# Pairing a minibinder with a thioesterase strand

An exposed β-strand poses a problem of exchange: water already satisfies its free backbone groups, so a binder must replace those hydrogen bonds while fitting its side chains to the surrounding surface. The site here, on a thioesterase from Chloroflexota, combined such a strand with neighboring helices and loops.

Target sequence: MASAIPTGLTHEMMATVTEDMSPPHLKGAAVLSTPAMISLMEQCALQAMLPYLDPGETTVGTEVCVTHDAALRVGQQVTIRARFQGVEGRRYVWEVEALGPDGRRIGGGTHKRAVVSLARLGGQGG

Starting 64-residue minibinder: ERRYRVEARADFDNNLVSADIYDEDDNLIYSLRVKIPFLRDFDVVTIYFYSPFGDEFDFTFYRR

In silico complex, binder last:
């Protein structure tokens, strides 16, 4: 870490739900899947952390504890928010949310990430 | 290719899906807890998730 992350730091990212974000086995449903929602949350927290990392560092997710509260259909916009809450041992703790149009809560909870060296990840960087 | 031990379960009556991923040395490397409204209304769920290193897992659970 090149510098400490300010507690309460907030980052947002926006995405449009695409067909590849929907469950392949769910009959008749073209909706944001739980794994895709979680992936977006993890991406948002990673993006928030990047300016604070040393060169050659990245982060990996170590915990996701969330609720998936509502459906969001393919073609709808999702806003992902990550707010830094502090450090717990070696883990950086983020409050994460997914919001639909008009700010409706799609899901949210807690996500924890650990800083790792890209050189030690092997051939699959984070 | 990484080798993992994955412990996953679905609790339909409590709307909860959980998974823990352990590495080859039995270290817990990832923990997932997701509450999904309406899970109690289904008799089957398929869960997809990824390890911290990008490997995909899927499980199908049936209500007991």

Binder strand 3 initially paired with the target strand from T62 to H68. All structures and effects on binding came from a model's predictions of the interface, and none was measured. A script chose the replacements, building each variant on the baseline, the best design up to that point.

## 1. L32F

Binder L32, in strand 3, packed against target V64. With phenylalanine there, predicted affinity decreased sharply, and the model could not place the binder reliably. The rigid ring may have been too bulky for the space beside the paired strands.

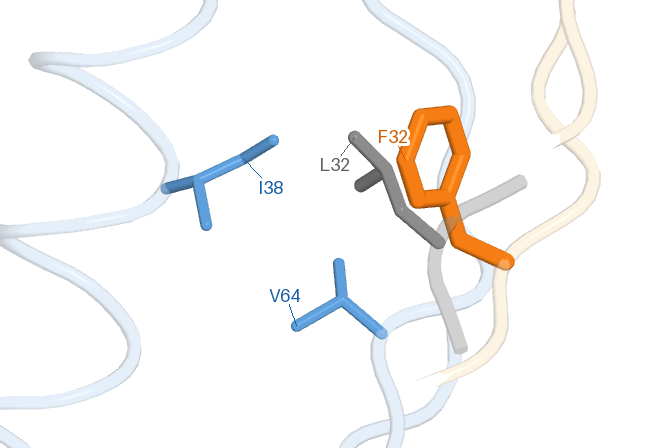
L32F overlaid on the baseline pose near target I38 and V64, with the old side chain gray, the new one orange and target residues blue. In every panel, a dashed line is a polar contact in that particular model; the discussion ignores those that don't recur across predictions.

## 2. K35R and P52V

Binder K35, in strand 3, made backbone hydrogen bonds to target V66 and H68 and touched T67, while the binder's loop residue P52 rested on target V60. The calculation strongly disfavored the pair, and no dependable pose emerged. Arginine kept the charge whereas valine removed a backbone constraint, making P52V the likelier suspect, but this variant could not separate them.

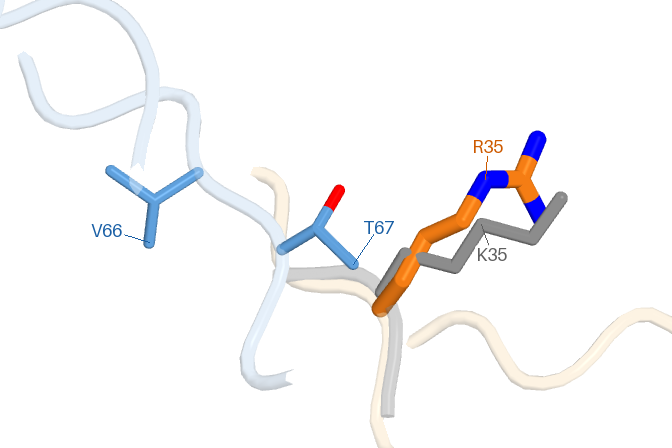
K35R overlaid on the baseline pose beside target V66 and T67.

## 3. L32Q and Y48F

Binder L32 lay against target V64, and Y48, in binder strand 4, against target P24 and P35. Together the replacements caused a large decrease in predicted affinity and left the binding geometry uncertain. Putting an amide against valine could have been costly, as could losing the tyrosine hydroxyl.

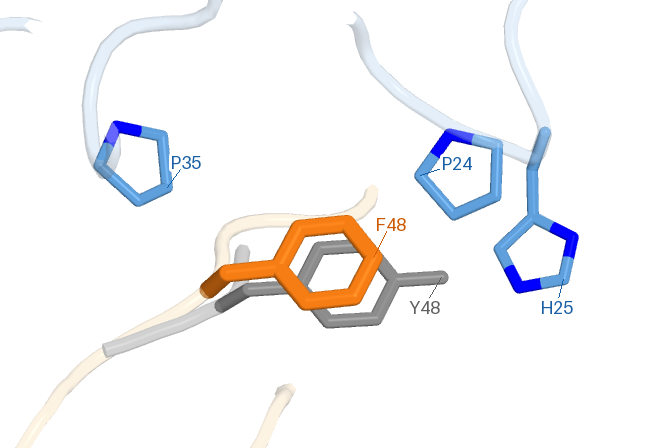
Y48F superimposed on the baseline pose near target P24, H25 and P35.

## 4. V34N

From strand 3, binder V34 contacted target T34 and V66. Asparagine was heavily disfavored by the calculation, which found no convincing placement for the binder. Valine is nonpolar and suits β-strands, so the replacement probably sacrificed both packing and strand stability.

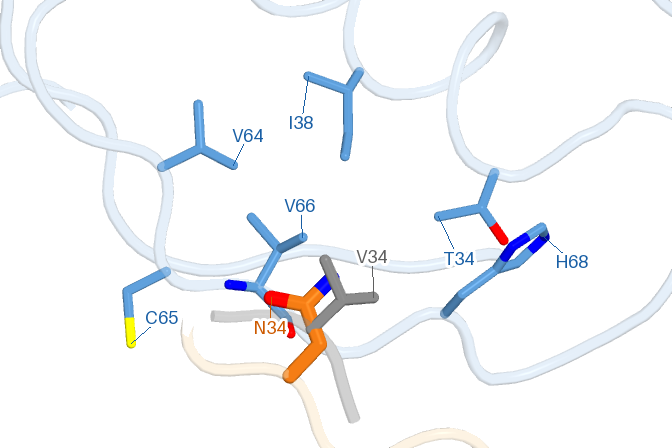
V34N overlaid on the baseline pose among target T34, I38, V66 and H68.

## 5. F53Y and R64Q

The binder's loop residue F53 packed on target L121, while its terminal R64 had no lasting target contact. Predicted affinity increased, and both replacements entered the baseline. Y53 still touched L121 and Q64 remained free, so the contacts did not explain the gain or assign it to either change.

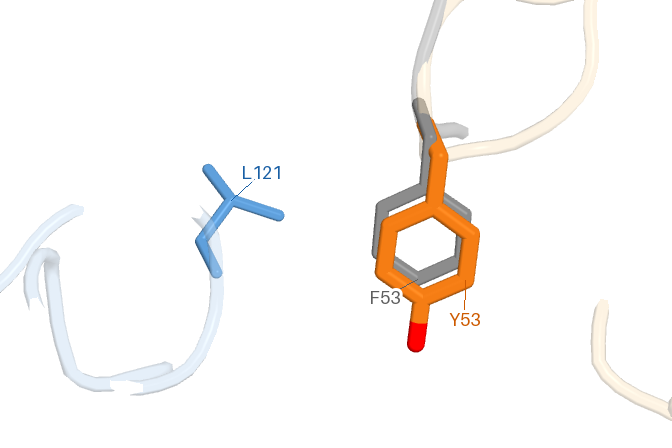
F53Y beside target L121.

## 6. V44E

Binder V44 sat in strand 4 without steady contact with the target. The calculation disfavored glutamate here. E44 made no steady contact either, which suggested an indirect cause, perhaps the added charge or a less stable binder sheet.

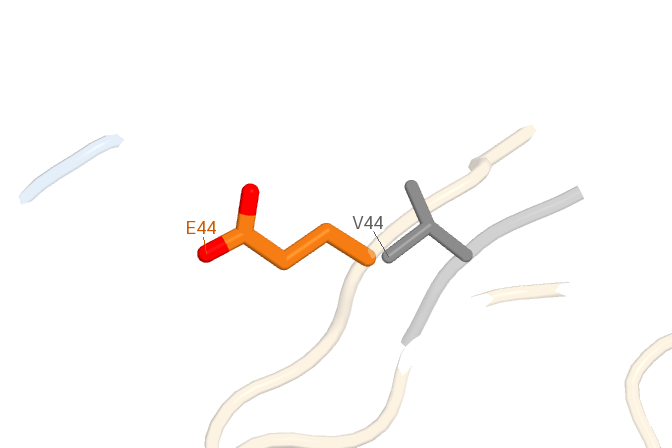
V44E, with no target residue close enough to be drawn.

## 7. Y30F

Binder Y30, in strand 3, hydrogen-bonded to E42 on a target helix and packed against target G61, T62 and V64. Removing its hydroxyl decreased predicted affinity greatly, and the pose became unreliable. Because the ring remained, the bond to E42 was probably an important anchor.

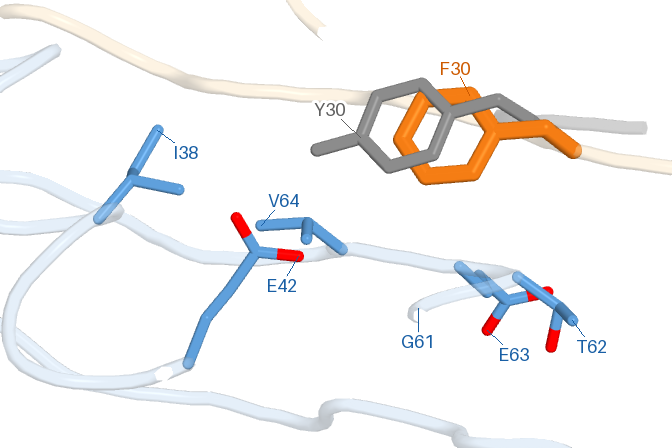
Y30F near target E42, G61, T62 and V64.

## 8. R33L

In strand 3, binder R33 paired through its backbone with target V64 and V66 and touched C65. Predicted affinity decreased with leucine. L33 kept all these interactions, so the contacts offered no explanation, although the lost positive charge may have mattered.

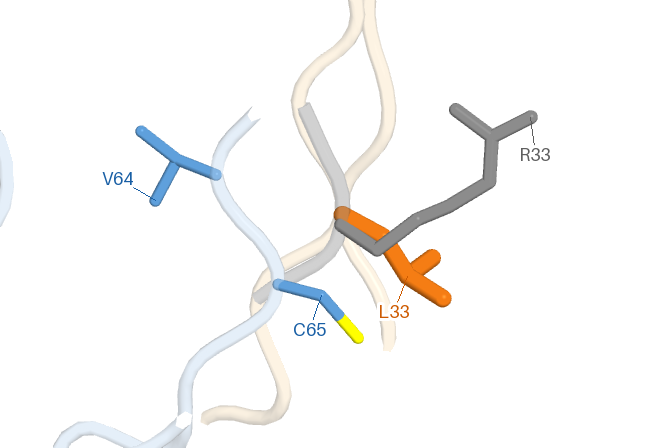
R33L beside target V64 and C65.

## 9. Y30S

This variant returned to binder Y30, with its bond to target E42 and its packing along the target strand. Serine was strongly disfavored by the calculation and yielded no trustworthy pose. Its hydroxyl presumably could not reach E42. Taken with Y30F, this suggested a need for a hydroxyl held at the end of a long ring.

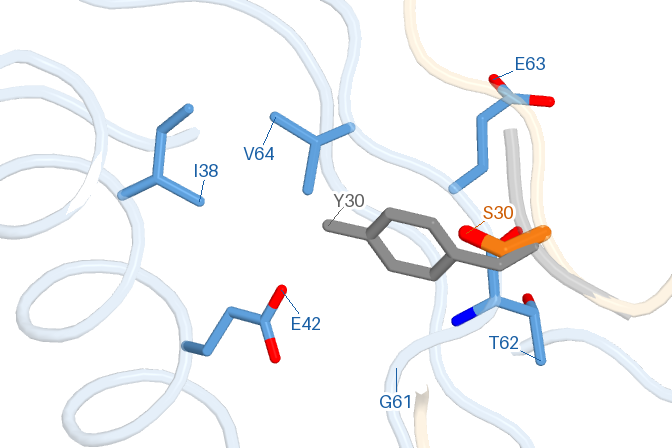
Y30S overlaid on the baseline pose near target E42, G61, T62 and V64.

## 10. R2Y

Near the binder's N-terminus, R2 hydrogen-bonded to the backbone of target L121 and Q124. Tyrosine brought a decrease in predicted affinity. Y2 held no steady contact, and binder P52 also lost touch with target V60. Arginine's flexible reach and multiple donors likely suited those backbone carbonyls better.

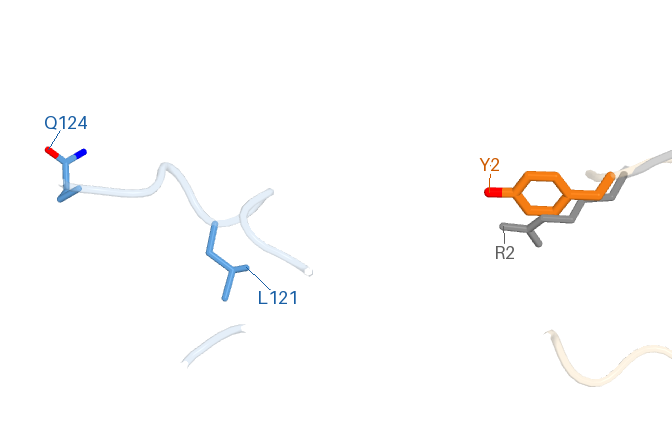
R2Y near target L121 and Q124.

## 11. E24K and P52F

Binder E24 lay in a loop with no persistent target contact, and binder P52 packed on target V60. The combination was severely disfavored by the calculation, leaving the pose unresolved. This again cast suspicion on losing the proline, though the charge reversal could also have contributed.

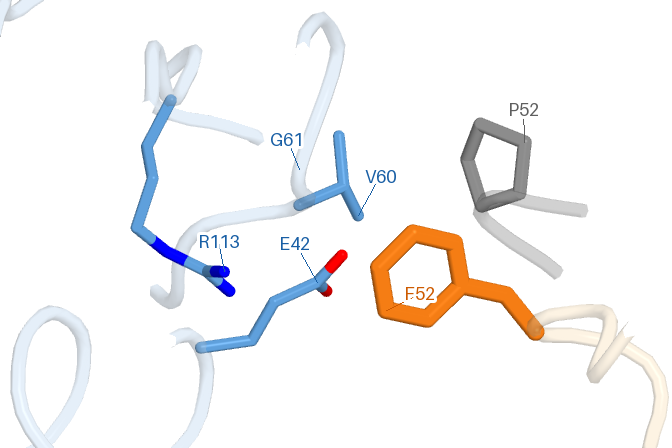
P52F superimposed on the baseline pose near target E42, V60, G61 and R113.

## 12. P37A

Binder P37, in the loop just after strand 3, touched target T67 and D69. With alanine, predicted affinity increased greatly, and this variant became the baseline.

A37 kept the D69 contact and formed a backbone hydrogen bond with target H68. Binder I36 now packed on target T34 and H68, and binder F38 on H68. Three binder contacts lapsed: Y30 with target V64, K35 with T67, and Y48 with P24. Proline lacks a backbone NH, so replacing it probably let the strand pairing extend and drew its neighbors onto the target.

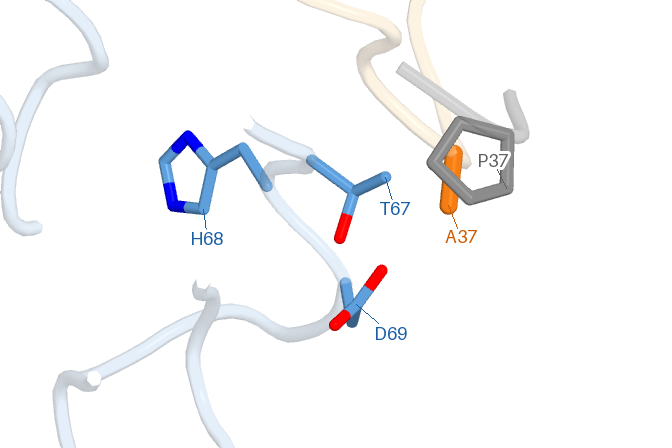
P37A beside target T67, H68 and D69.

## 13. I36H

At the end of strand 3, binder I36 packed against target T34 and H68. The calculation disfavored histidine by a wide margin. H36 kept both contacts and added a hydrogen bond to T34. Binder Y30 and F38 gained contacts with target V64 and A71, respectively, while binder Y53 left target L121. The new bond may not have repaid the cost of burying a polar ring in place of isoleucine.

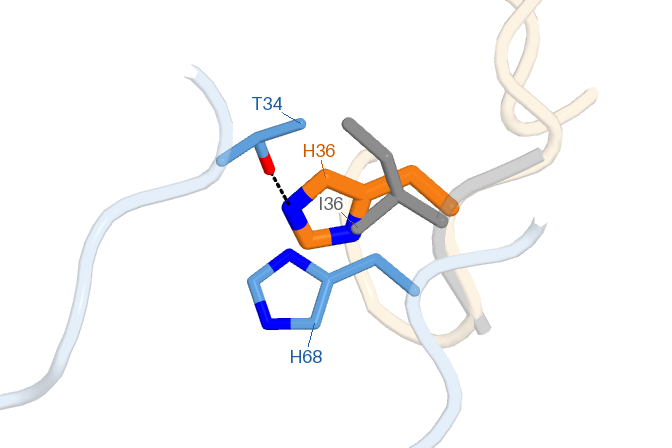
I36H beside target T34 and H68.

## 14. S31R

Binder S31, in strand 3, made backbone hydrogen bonds with target T62 and V64. Predicted affinity decreased for the arginine variant. R31 preserved the pairing, packed on target E63 and formed a salt bridge with it, so the contacts did not account for the loss. Possibly the ion pair returned too little for desolvating and ordering a long side chain.

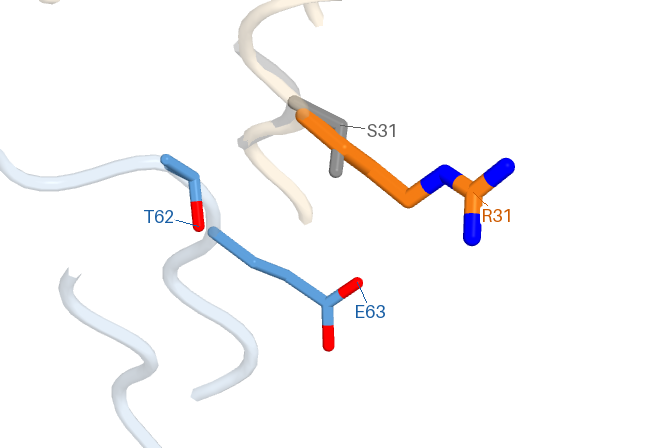
S31R beside target T62 and E63.

## 15. T46N

Binder T46, in strand 4, only grazed target H25 and P35. Asparagine was favored by the calculation and was carried into the baseline. N46 packed against H25, and binder T60 gained a hydrogen bond to the same histidine. The planar amide may have fitted this target loop better than branched threonine did.

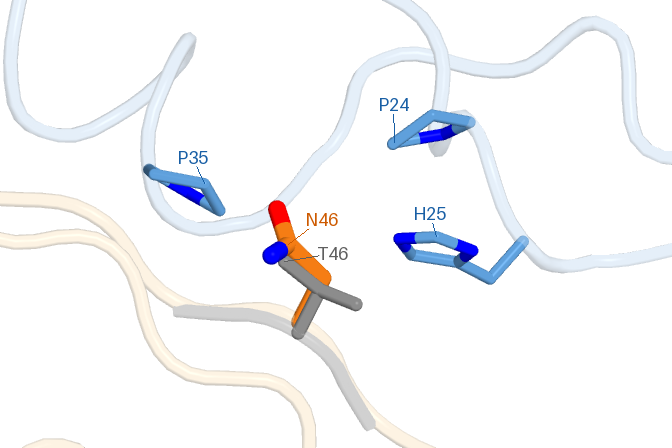
T46N near target P24, H25 and P35.

## 16. T60Q

From strand 5, binder T60 touched and hydrogen-bonded to target H25. Glutamine left predicted affinity essentially unchanged, and the baseline kept threonine. Q60 only brushed H25, while binder V44 came into contact with it. Either that packing compensated or the hydrogen bond had contributed little.

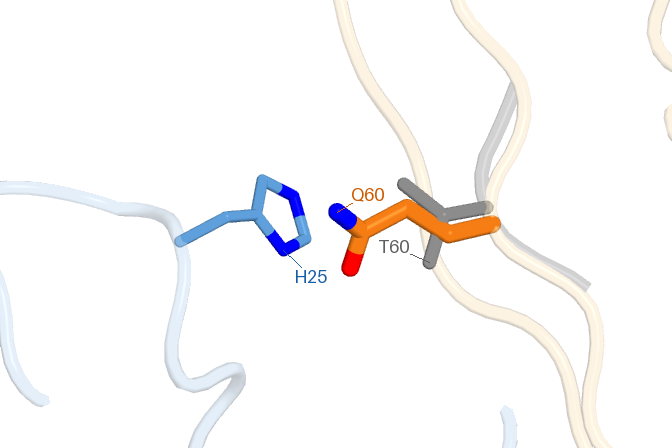
T60Q near target H25.

## 17. I36S and P52I

Binder I36 contacted target T34 and H68, and binder P52 contacted target V60. Replacing both decreased predicted affinity steeply.

The binder shifted. S36 hydrogen-bonded to T34 but lost H68, while I52 kept V60 and bonded through its backbone to target R120. Binder L28, F38 and F42 found new contacts, but binder V34 left target T34, and binder I47 and Y48 left target P35. Losing this packing against the helix probably outweighed the gains, though neither replacement could be blamed alone.

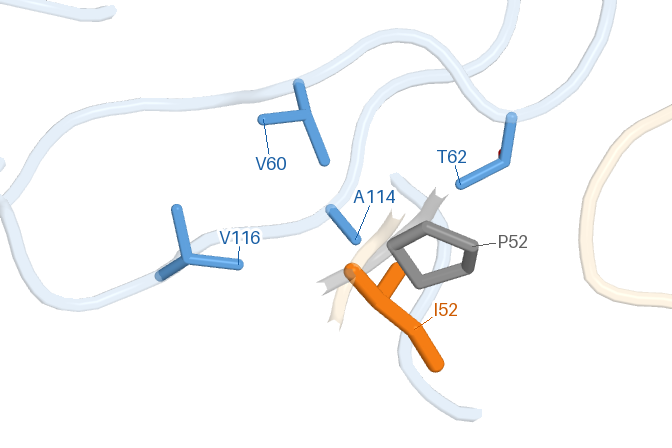
P52I near target V60, T62, A114 and V116, with the old binder laid onto the new pose.

## 18. K35R

Binder K35 at this stage contacted target V66 and H68 through backbone hydrogen bonds only. The calculation was about indifferent to arginine, so lysine stayed. R35 maintained the pairing, and at target H25 binder V44 gained a contact as binder T60 lost its hydrogen bond. This tolerance pointed toward P52V as the problem in variant 2, although the baseline had since changed.

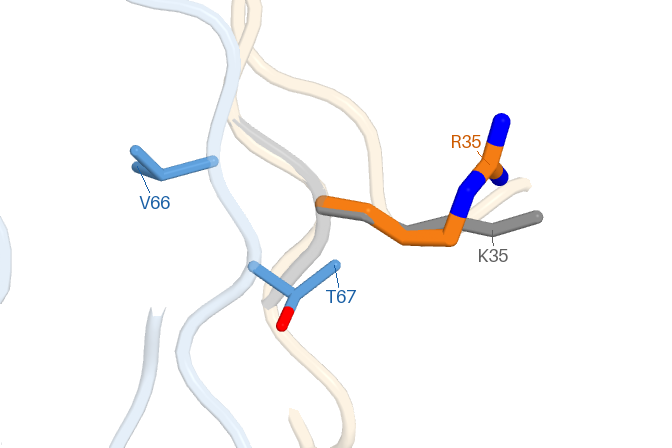
K35R beside target V66 and T67.

## 19. I36Y and A37N

Binder I36 packed on target T34 and H68, while binder A37 paired with the H68 backbone and touched target D69. The double replacement was disfavored by the calculation.

Y36 kept its packing and hydrogen-bonded to T34, and N37 kept the backbone bond and added a hydrogen bond to D69. Binder R33 and F38 gained contacts with target C65 and D69, respectively, but binder F42 lost target L26. The extra polar groups may have cost more to desolvate than they returned, though their separate effects remained unknown.

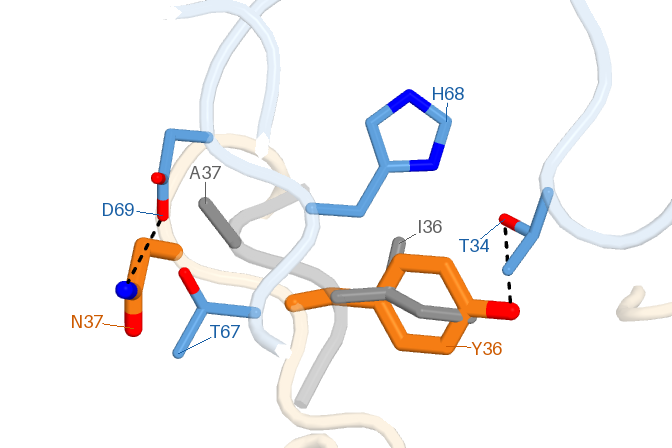
I36Y and A37N near target T34, T67, H68 and D69.

## The final design and what the target wants

The best design was variant 15, carrying P37A, T46N, F53Y and R64Q. Its predicted affinity was far above that of the start, and its interface was modelled with confidence.

Final sequence: ERRYRVEARADFDNNLVSADIYDEDDNLIYSLRVKIAFLRDFDVVNIYFYSPYGDEFDFTFYRQ

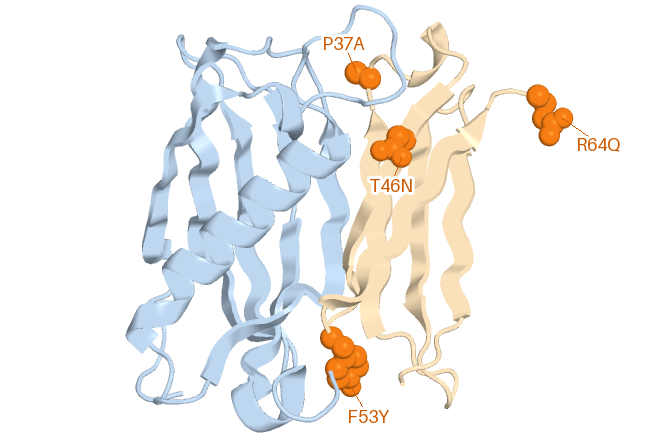
The final complex, with the target pale blue, the binder pale orange and side chains that differ from the start shown as orange spheres.

The predictions favored a binder strand paired with target T62, V64, V66 and H68 through the backbones of binder positions 31, 33, 35 and 37. Alanine at 37 served much better than proline, apparently by freeing a backbone NH. Serine was preferred to arginine at 31 and arginine to leucine at 33, while lysine or arginine served at 35.

Between these positions, the calculations favored tyrosine at binder position 30 to reach target E42, followed by aliphatic L32, V34 and I36 against target V64, V66, I38, T34 and H68. Around this core, binder N46 met target H25, binder I47 and Y48 covered target P35, and binder P52 rested on target V60. Every variant lacking that proline fared much worse, although each carried a second replacement.

The predictions argued against an aromatic ring at binder position 32, polar groups in place of its aliphatic strand residues, glutamate at 44 and tyrosine in place of R2. Added side-chain bonds to target T34, E63 or D69 appeared only in disfavored variants, so continuous backbone pairing and close nonpolar fit were the better guides at this site.